Interviewer: The target is a DUF3168 domain-containing protein from the Rhizobium/Agrobacterium group, possibly a single domain of it: MTAGKMIAGEVQKAIYDAMIAANCCDGRIYDGVPPDAVFPYHTIGDEQVSDDGGSCGNMWIVHCDIHSWSRPDSGSKAEVKAARSAAFEAVSAITDISGFQFDGVSLETARTLSDPDGITQHDVMTIKFLINSL

The starting design is an 81-residue minibinder: PTEVRIWPEGDFYVIEIYKPDGRYVELEFPKTLTPEEIKYAIALLISDVNLTPEGIEFSLEGKEQKALEETKELFLEVLNQ

Folding the sequences together gives this model.
Amino acid sequence: MTAGKMIAGEVQKAIYDAMIAANCCDGRIYDGVPPDAVFPYHTIGDEQVSDDGGSCGNMWIVHCDIHSWSRPDSGSKAEVKAARSAAFEAVSAITDISGFQFDGVSLETARTLSDPDGITQHDVMTIKFLINSL
Amino acid sequence: PTEVRIWPEGDFYVIEIYKPDGRYVELEFPKTLTPEEIKYAIALLISDVNLTPEGIEFSLEGKEQKALEETKELFLEVLNQ
Repeated sequence: MTAGKMIAGEVQKAIYDAMIAANCCDGRIYDGVPPDAVFPYHTIGDEQVSDDGGSCGNMWIVHCDIHSWSRPDSGSKAEVKAARSAAFEAVSAITDISGFQFDGVSLETARTLSDPDGITQHDVMTIKFLINSL
Repeated sequence: PTEVRIWPEGDFYVIEIYKPDGRYVELEFPKTLTPEEIKYAIALLISDVNLTPEGIEFSLEGKEQKALEETKELFLEVLNQ
């Protein structure tokens, strides 16, 4: 559990730093969304950490949700999907997680939701990290 | 009725749910996911719009009809749990 909390924190930091470096949503990447937030923006969701449970005992699978929010007058999903794609590209360029051996990142799923108002678009991308301690 | 559309798009399969109340959600997932991974994603999708088994019409569109039927079967397995 303690190692798992350290891994989750380091993964979240790596994601944030990569998305900032890639200028995702012009740097609008929030933990707490300000009340006057400009669209589009990202938030980074909670991490889910599990060990792989097998013979190694030092391997972790980390799932993280990256959220994208868009509110075009047209109601188009193009902007929110482009924001998600840029975030995935940034995260895919990660080569190091501080203090851990990084084995890979992959896209697990992407979900795009549209509110009944027809203009607010929300994309949730689930990313999987494979990480060893040491 | 609630519409569930499934189709292939590039390296992904897409599932779209459109409810009569105007809500909709779309799931994209790589064609390489295992059935268990697909079912987990479908469970999230169903939860996003609080889908229940009644009044669903399926549309399986495009090529790869066998894979689309398999995806529909996984969808129904999750929905009816």

Where on the target does it sit?

Designer: Along the strand from L107 to S114, beside the helical residues K77, K81 and R84. The binder's third strand pairs with it, with Y24, E26 and E28 making backbone hydrogen bonds to target S114, T112 and A110, respectively. From the binder's first helix, L44 and D48 reach target R111. All structures and outcomes here are computed predictions, not measurements.

Interviewer: If the binder carries R23F, does its binding get stronger?

Designer: No, it is predicted to weaken. Binder R23, on the third strand, only grazes target P116. The phenylalanine mutant cannot be placed reliably, and so light a contact doesn't explain the loss. The starting design remains the incumbent.

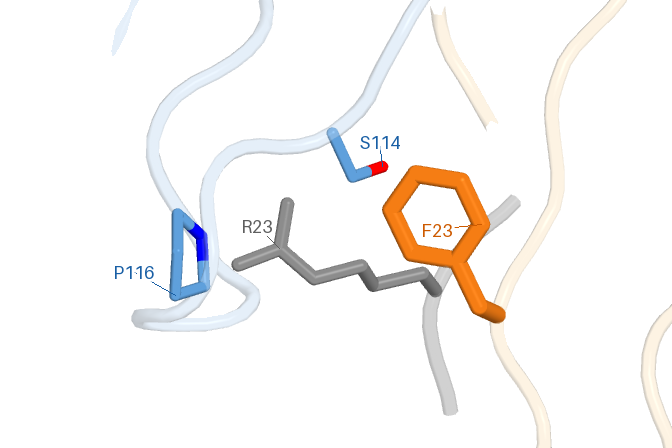
R23F near target S114 and P116, with the old side chain gray, the new one orange and target residues blue. Only one of the repeated predictions is pictured each time, with dashes for its possible hydrogen bonds; some don't hold up in repeat predictions, and the text doesn't count them.

Interviewer: Would E26H+A41H be a gain or a loss for binding?

Designer: A large predicted loss. Binder E26 forms a salt bridge with target K81 besides its backbone bond, while A41, on the first helix, brushes target T109. The mutant has no dependable bound arrangement. Histidine may be too bulky in alanine's place, but neither change can be blamed alone.

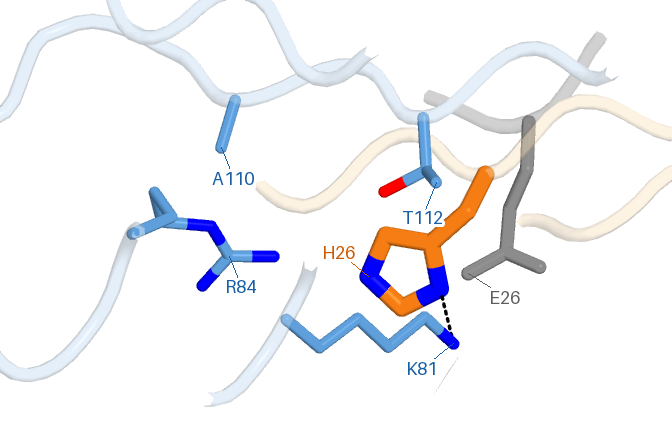
E26H with target K81, R84, A110 and T112.

Interviewer: Does Y24N+E26N give better affinity than the incumbent has?

Designer: No, predicted affinity is about equal. Binder Y24 rests against target K77 and bonds to the S114 backbone, whereas N24 hydrogen-bonds to K77. N26 gives up the K81 salt bridge but keeps the backbone bond to target T112 and adds a hydrogen bond there. Binder L33 and A41 also settle against target E108 and T109, so gains and losses may cancel. The incumbent stays.

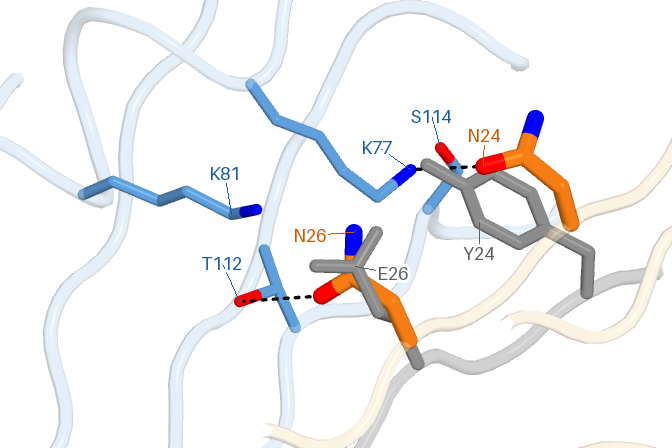
Y24N+E26N with target K77, K81, T112 and S114.

Interviewer: What is your best estimate: does F12V+Y18N strengthen, weaken or preserve binding?

Designer: Strengthens, by this prediction, and the mutant becomes the incumbent. Both positions lie on the binder's second strand. V12 loses the phenylalanine's contact with target L107, which binder P30 now touches. Position 18 has no lasting target contact either way. The contacts don't clearly explain the gain or say which change is responsible.

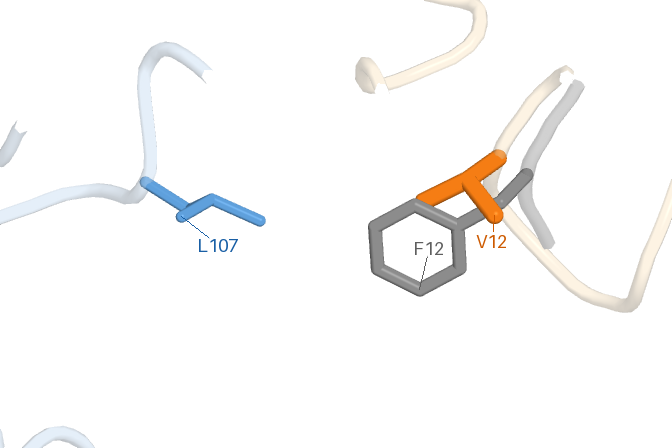
F12V with target L107.

Interviewer: What's the binding verdict on F29Q?

Designer: Unfavorable: much weaker predicted binding. Binder F29, on the third strand, only skims target E108 and T109, yet with glutamine no trustworthy complex emerges. Perhaps the ring supports the binder's own fold and holds the pairing strand in place.

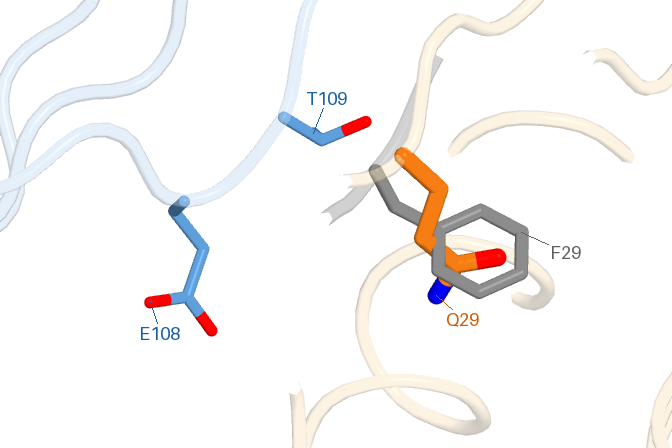
F29Q with target E108 and T109.

Interviewer: Tell me whether P30N affects binding.

Designer: It seems to: modelled binding improves, and the change is carried forward. Binder P30, on the third strand, simply leans on target L107. N30 hydrogen-bonds to the L107 backbone, lies against target E108 and pairs with it backbone to backbone. Binder L33 also comes to rest on E108. Proline lacks an amide hydrogen, so replacing it plausibly lets the strand pairing run further.

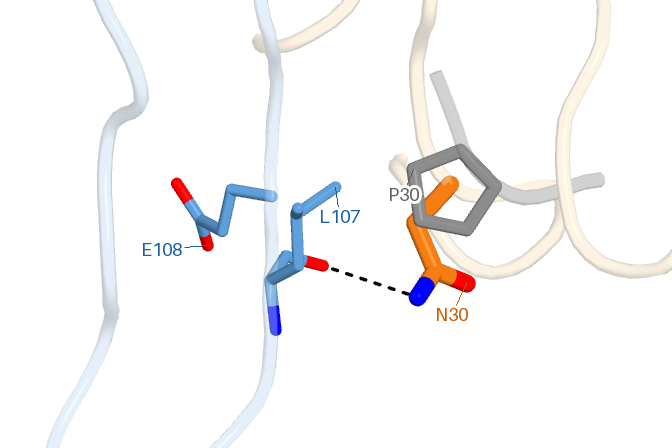
P30N with target L107 and E108.

Interviewer: If the binder carries L33R, does it bind more strongly?

Designer: No, it is expected to bind far more weakly. Like the leucine in this binder loop, R33 lies against target E108, and it adds a salt bridge. But it also brings positive charge near target K128, and binder N30 no longer nestles against E108. Repulsion and the disturbed neighbor may outweigh the new bridge.

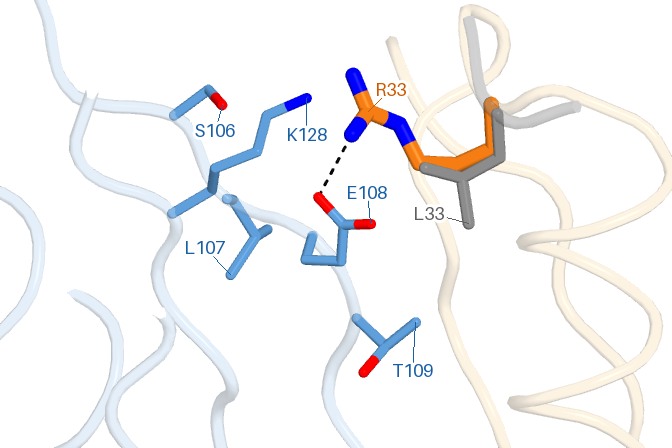
L33R with target S106 through T109 and K128.

Interviewer: Is L33K+L45T a gain or a loss?

Designer: A loss, as modelled. Binder K33 trades leucine's packing for a salt bridge with target E108 and a hydrogen bond to the L107 backbone. Position 45, on the first helix, grazes target R111 before and after. Binder Y24 and A41 gain packing, but N30 loses its hydrogen bonds to L107 and E108, and E28 its salt bridge with target R84. A long cation at 33 again seems to unsettle N30, though L45T may contribute.

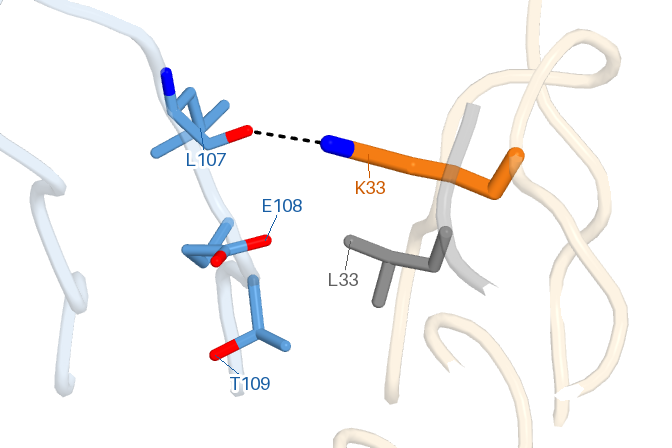
L33K with target L107, E108 and T109.

Interviewer: Does V12F improve on the incumbent's affinity?

Designer: Yes, computed affinity is better, making this the new incumbent. Binder V12 has no persistent target contact, while phenylalanine reaches target L107, a good hydrophobic match. This reverses half of F12V+Y18N, so either Y18N supplies that earlier gain or the preference at 12 depends on having N30.

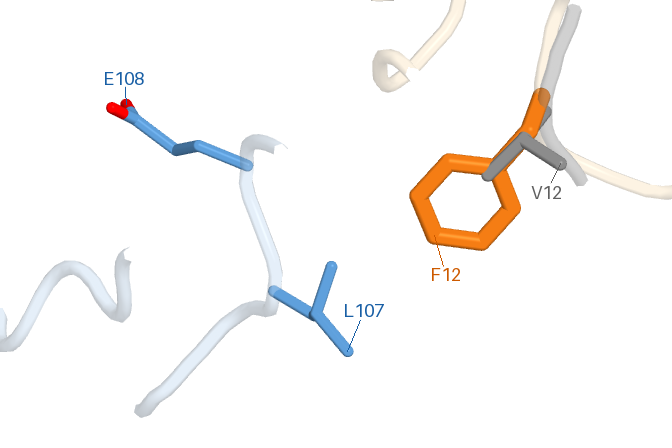
V12F with target L107 and E108.

Interviewer: Would you estimate that E57K strengthens, weakens or preserves binding?

Designer: Preserves it, according to the prediction. Position 57, on the binder's fourth strand, makes no sustained target contact with either charge, which probably explains the indifference. The incumbent keeps E57.

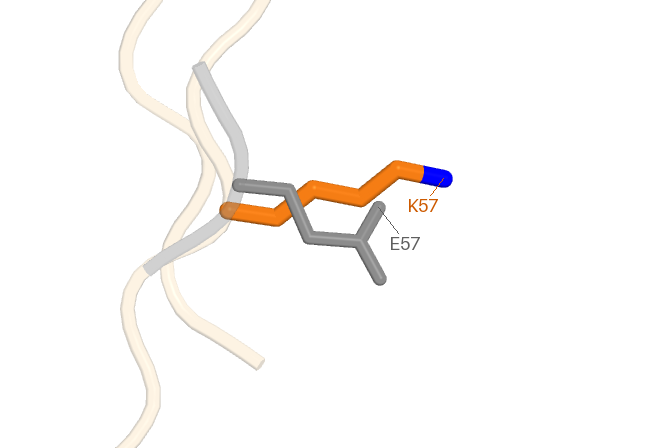
E57K, with no target residue close enough to be drawn.

Interviewer: What's the verdict on E26L?

Designer: Indifferent: no real difference in predicted binding. Leucine loses the salt bridge with target K81 and keeps the backbone bond to target T112, as asparagine does in Y24N+E26N. That suggests the bridge is dispensable. E26 stays.

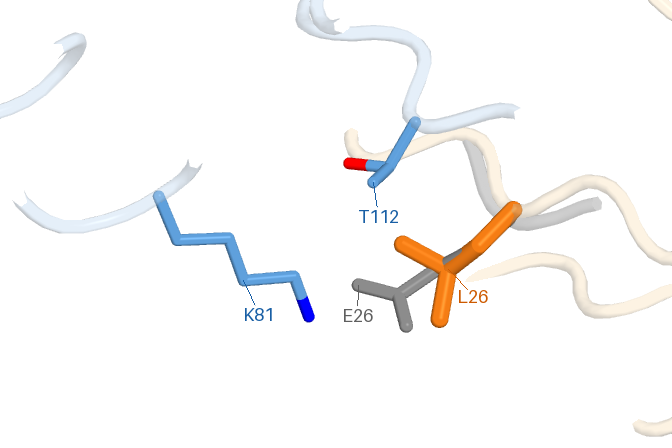
E26L with target K81 and T112.

Interviewer: Tell me whether L27E+L33N affects how the binder binds.

Designer: It seems to: computed binding weakens sharply. Binder L27, in the middle of the pairing strand, lies across target T109 and R111, and L33 sits against target E108. The mutant's placement is too uncertain to give contacts. Losing nonpolar packing is a likely cause, but the two changes can't be separated.

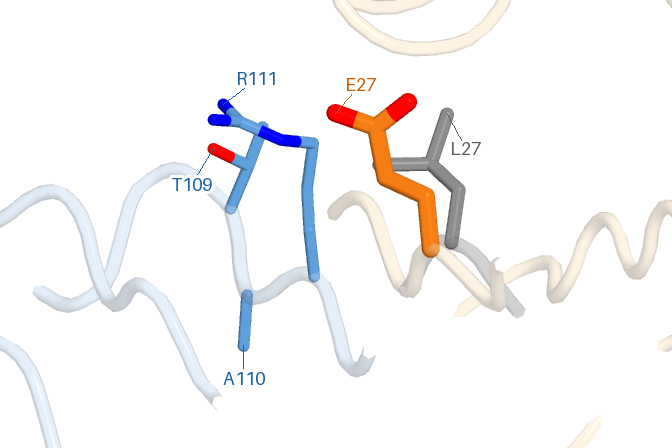
L27E with target T109, A110 and R111.

Interviewer: With F12W, would binding get stronger?

Designer: No, the prediction is that it weakens. Tryptophan keeps the contact with target L107 and extends to E108, while binder E26 gains packing against target T112. Those added contacts don't explain a loss, although the larger ring may fit less comfortably.

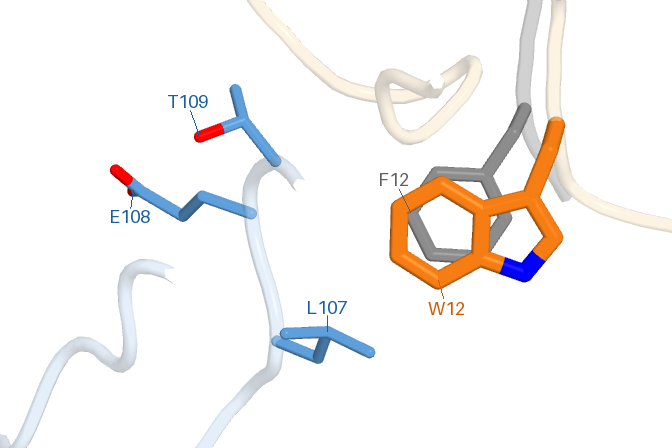
F12W with target L107, E108 and T109.

Interviewer: Would E26P be a gain or a loss?

Designer: A large loss in predicted binding. Proline gives up the salt bridge with target K81, presses against target K77 and T112, and retains a backbone bond to T112. Next door, binder L27 loses contact with target T109. Since leucine sheds the same bridge harmlessly, the likelier cause is proline's constrained backbone distorting the strand.

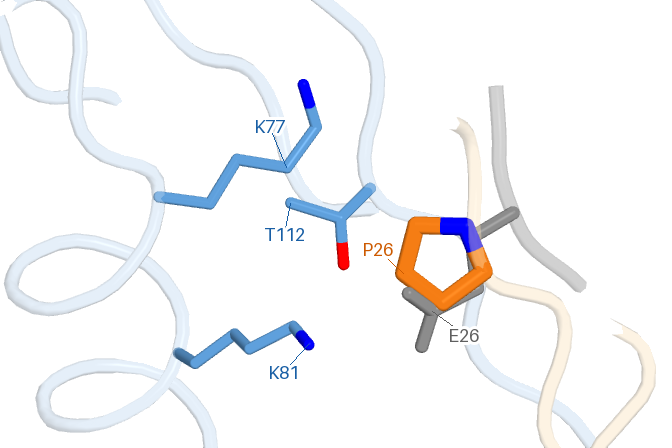
E26P with target K77, K81 and T112.

Interviewer: Does V25G give better affinity than the incumbent?

Designer: Yes, better predicted affinity, and it takes over as incumbent. Binder V25, on the pairing strand, rests on target L113, whereas glycine only brushes T112 and L113. However, binder Y24 regains its backbone bond with target S114, present at the start but absent just before this change. Glycine's flexibility may let this end of the strand line up better.

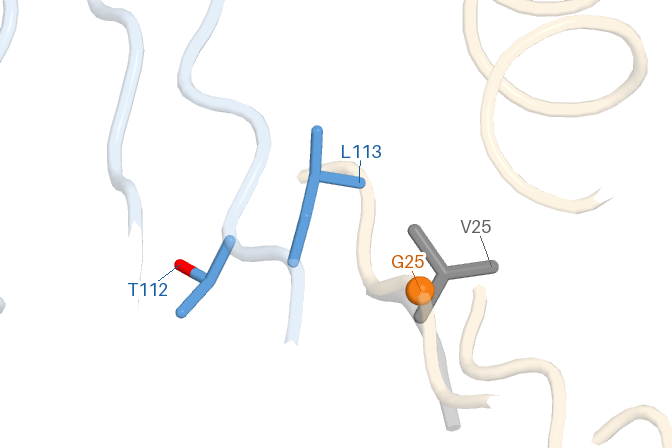
V25G with target T112 and L113.

Interviewer: By your best estimate, does N30W strengthen, weaken or preserve binding?

Designer: Weakens it greatly, by this prediction. Tryptophan keeps the backbone pairing with target E108 but loses asparagine's packing there and its hydrogen bond to the target L107 backbone. So merely avoiding proline seems insufficient, and the small polar side chain probably matters itself.

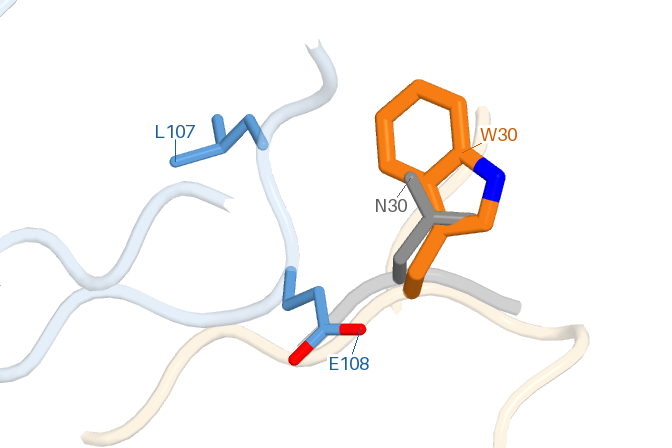
N30W with target L107 and E108.

Interviewer: And the binding verdict on D48M?

Designer: Unfavorable: weaker modelled binding. Binder D48, on the first helix, forms a salt bridge with target R111 and touches target L113. Methionine touches both but carries no charge, suggesting that packing can't replace this bridge.

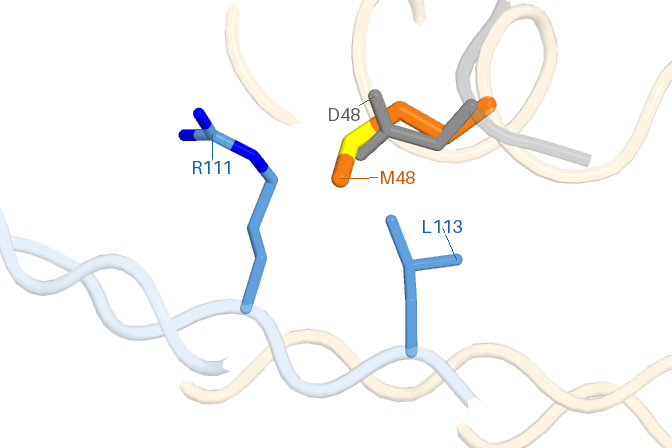
D48M with target R111 and L113.

Interviewer: Tell me whether L27W affects binding.

Designer: It seems to: predicted binding falls steeply. Binder L27 fits against target T109 and R111, while the tryptophan mutant finds no convincing position on the target. Tryptophan is also hydrophobic, so its bulk is the probable trouble.

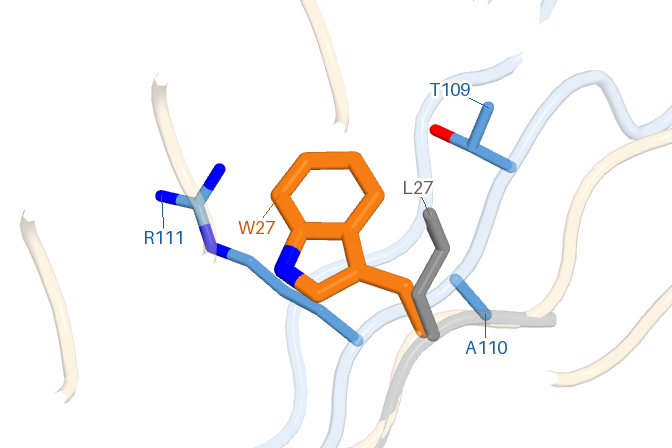
L27W with target T109, A110 and R111.

Interviewer: Which design is best overall?

Designer: The incumbent carrying Y18N+V25G+P30N, with F12 as at the start. It ranks far above the starting design, and its interface is predicted with confidence: PTEVRIWPEGDFYVIEINKPDGRYGELEFNKTLTPEEIKYAIALLISDVNLTPEGIEFSLEGKEQKALEETKELFLEVLNQ

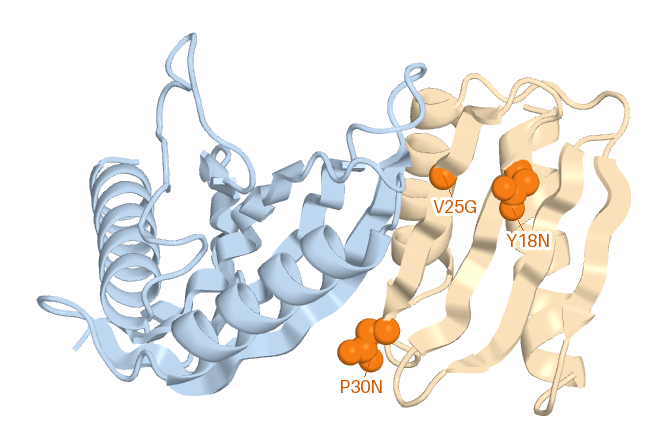
The whole final complex, with the target pale blue, the binder pale orange and side chains that differ from the start as orange spheres.

Interviewer: What does this target want from a binder?

Designer: The predictions favor a strand paired along the target's backbone from E108 to S114, through binder positions 30, 28, 26 and 24. At one end they prefer asparagine at 30, with phenylalanine at 12 against target L107 and leucine at 33 against target E108. At the other they prefer glycine to valine at 25.

In between, they favor leucine at 27 over target T109 and R111, phenylalanine at 29, and an acidic side chain at 48 facing R111. Binder L44 also touches R111, and E28 bridges to target K81 and R84, though neither is varied here. Position 26 can do without its charge.

They disfavor proline in the pairing strand, tryptophan at 12, 27 or 30, phenylalanine at 23, glutamine at 29 and positive charge at 33. An extra contact seems worth little to this target if it disturbs the paired strand.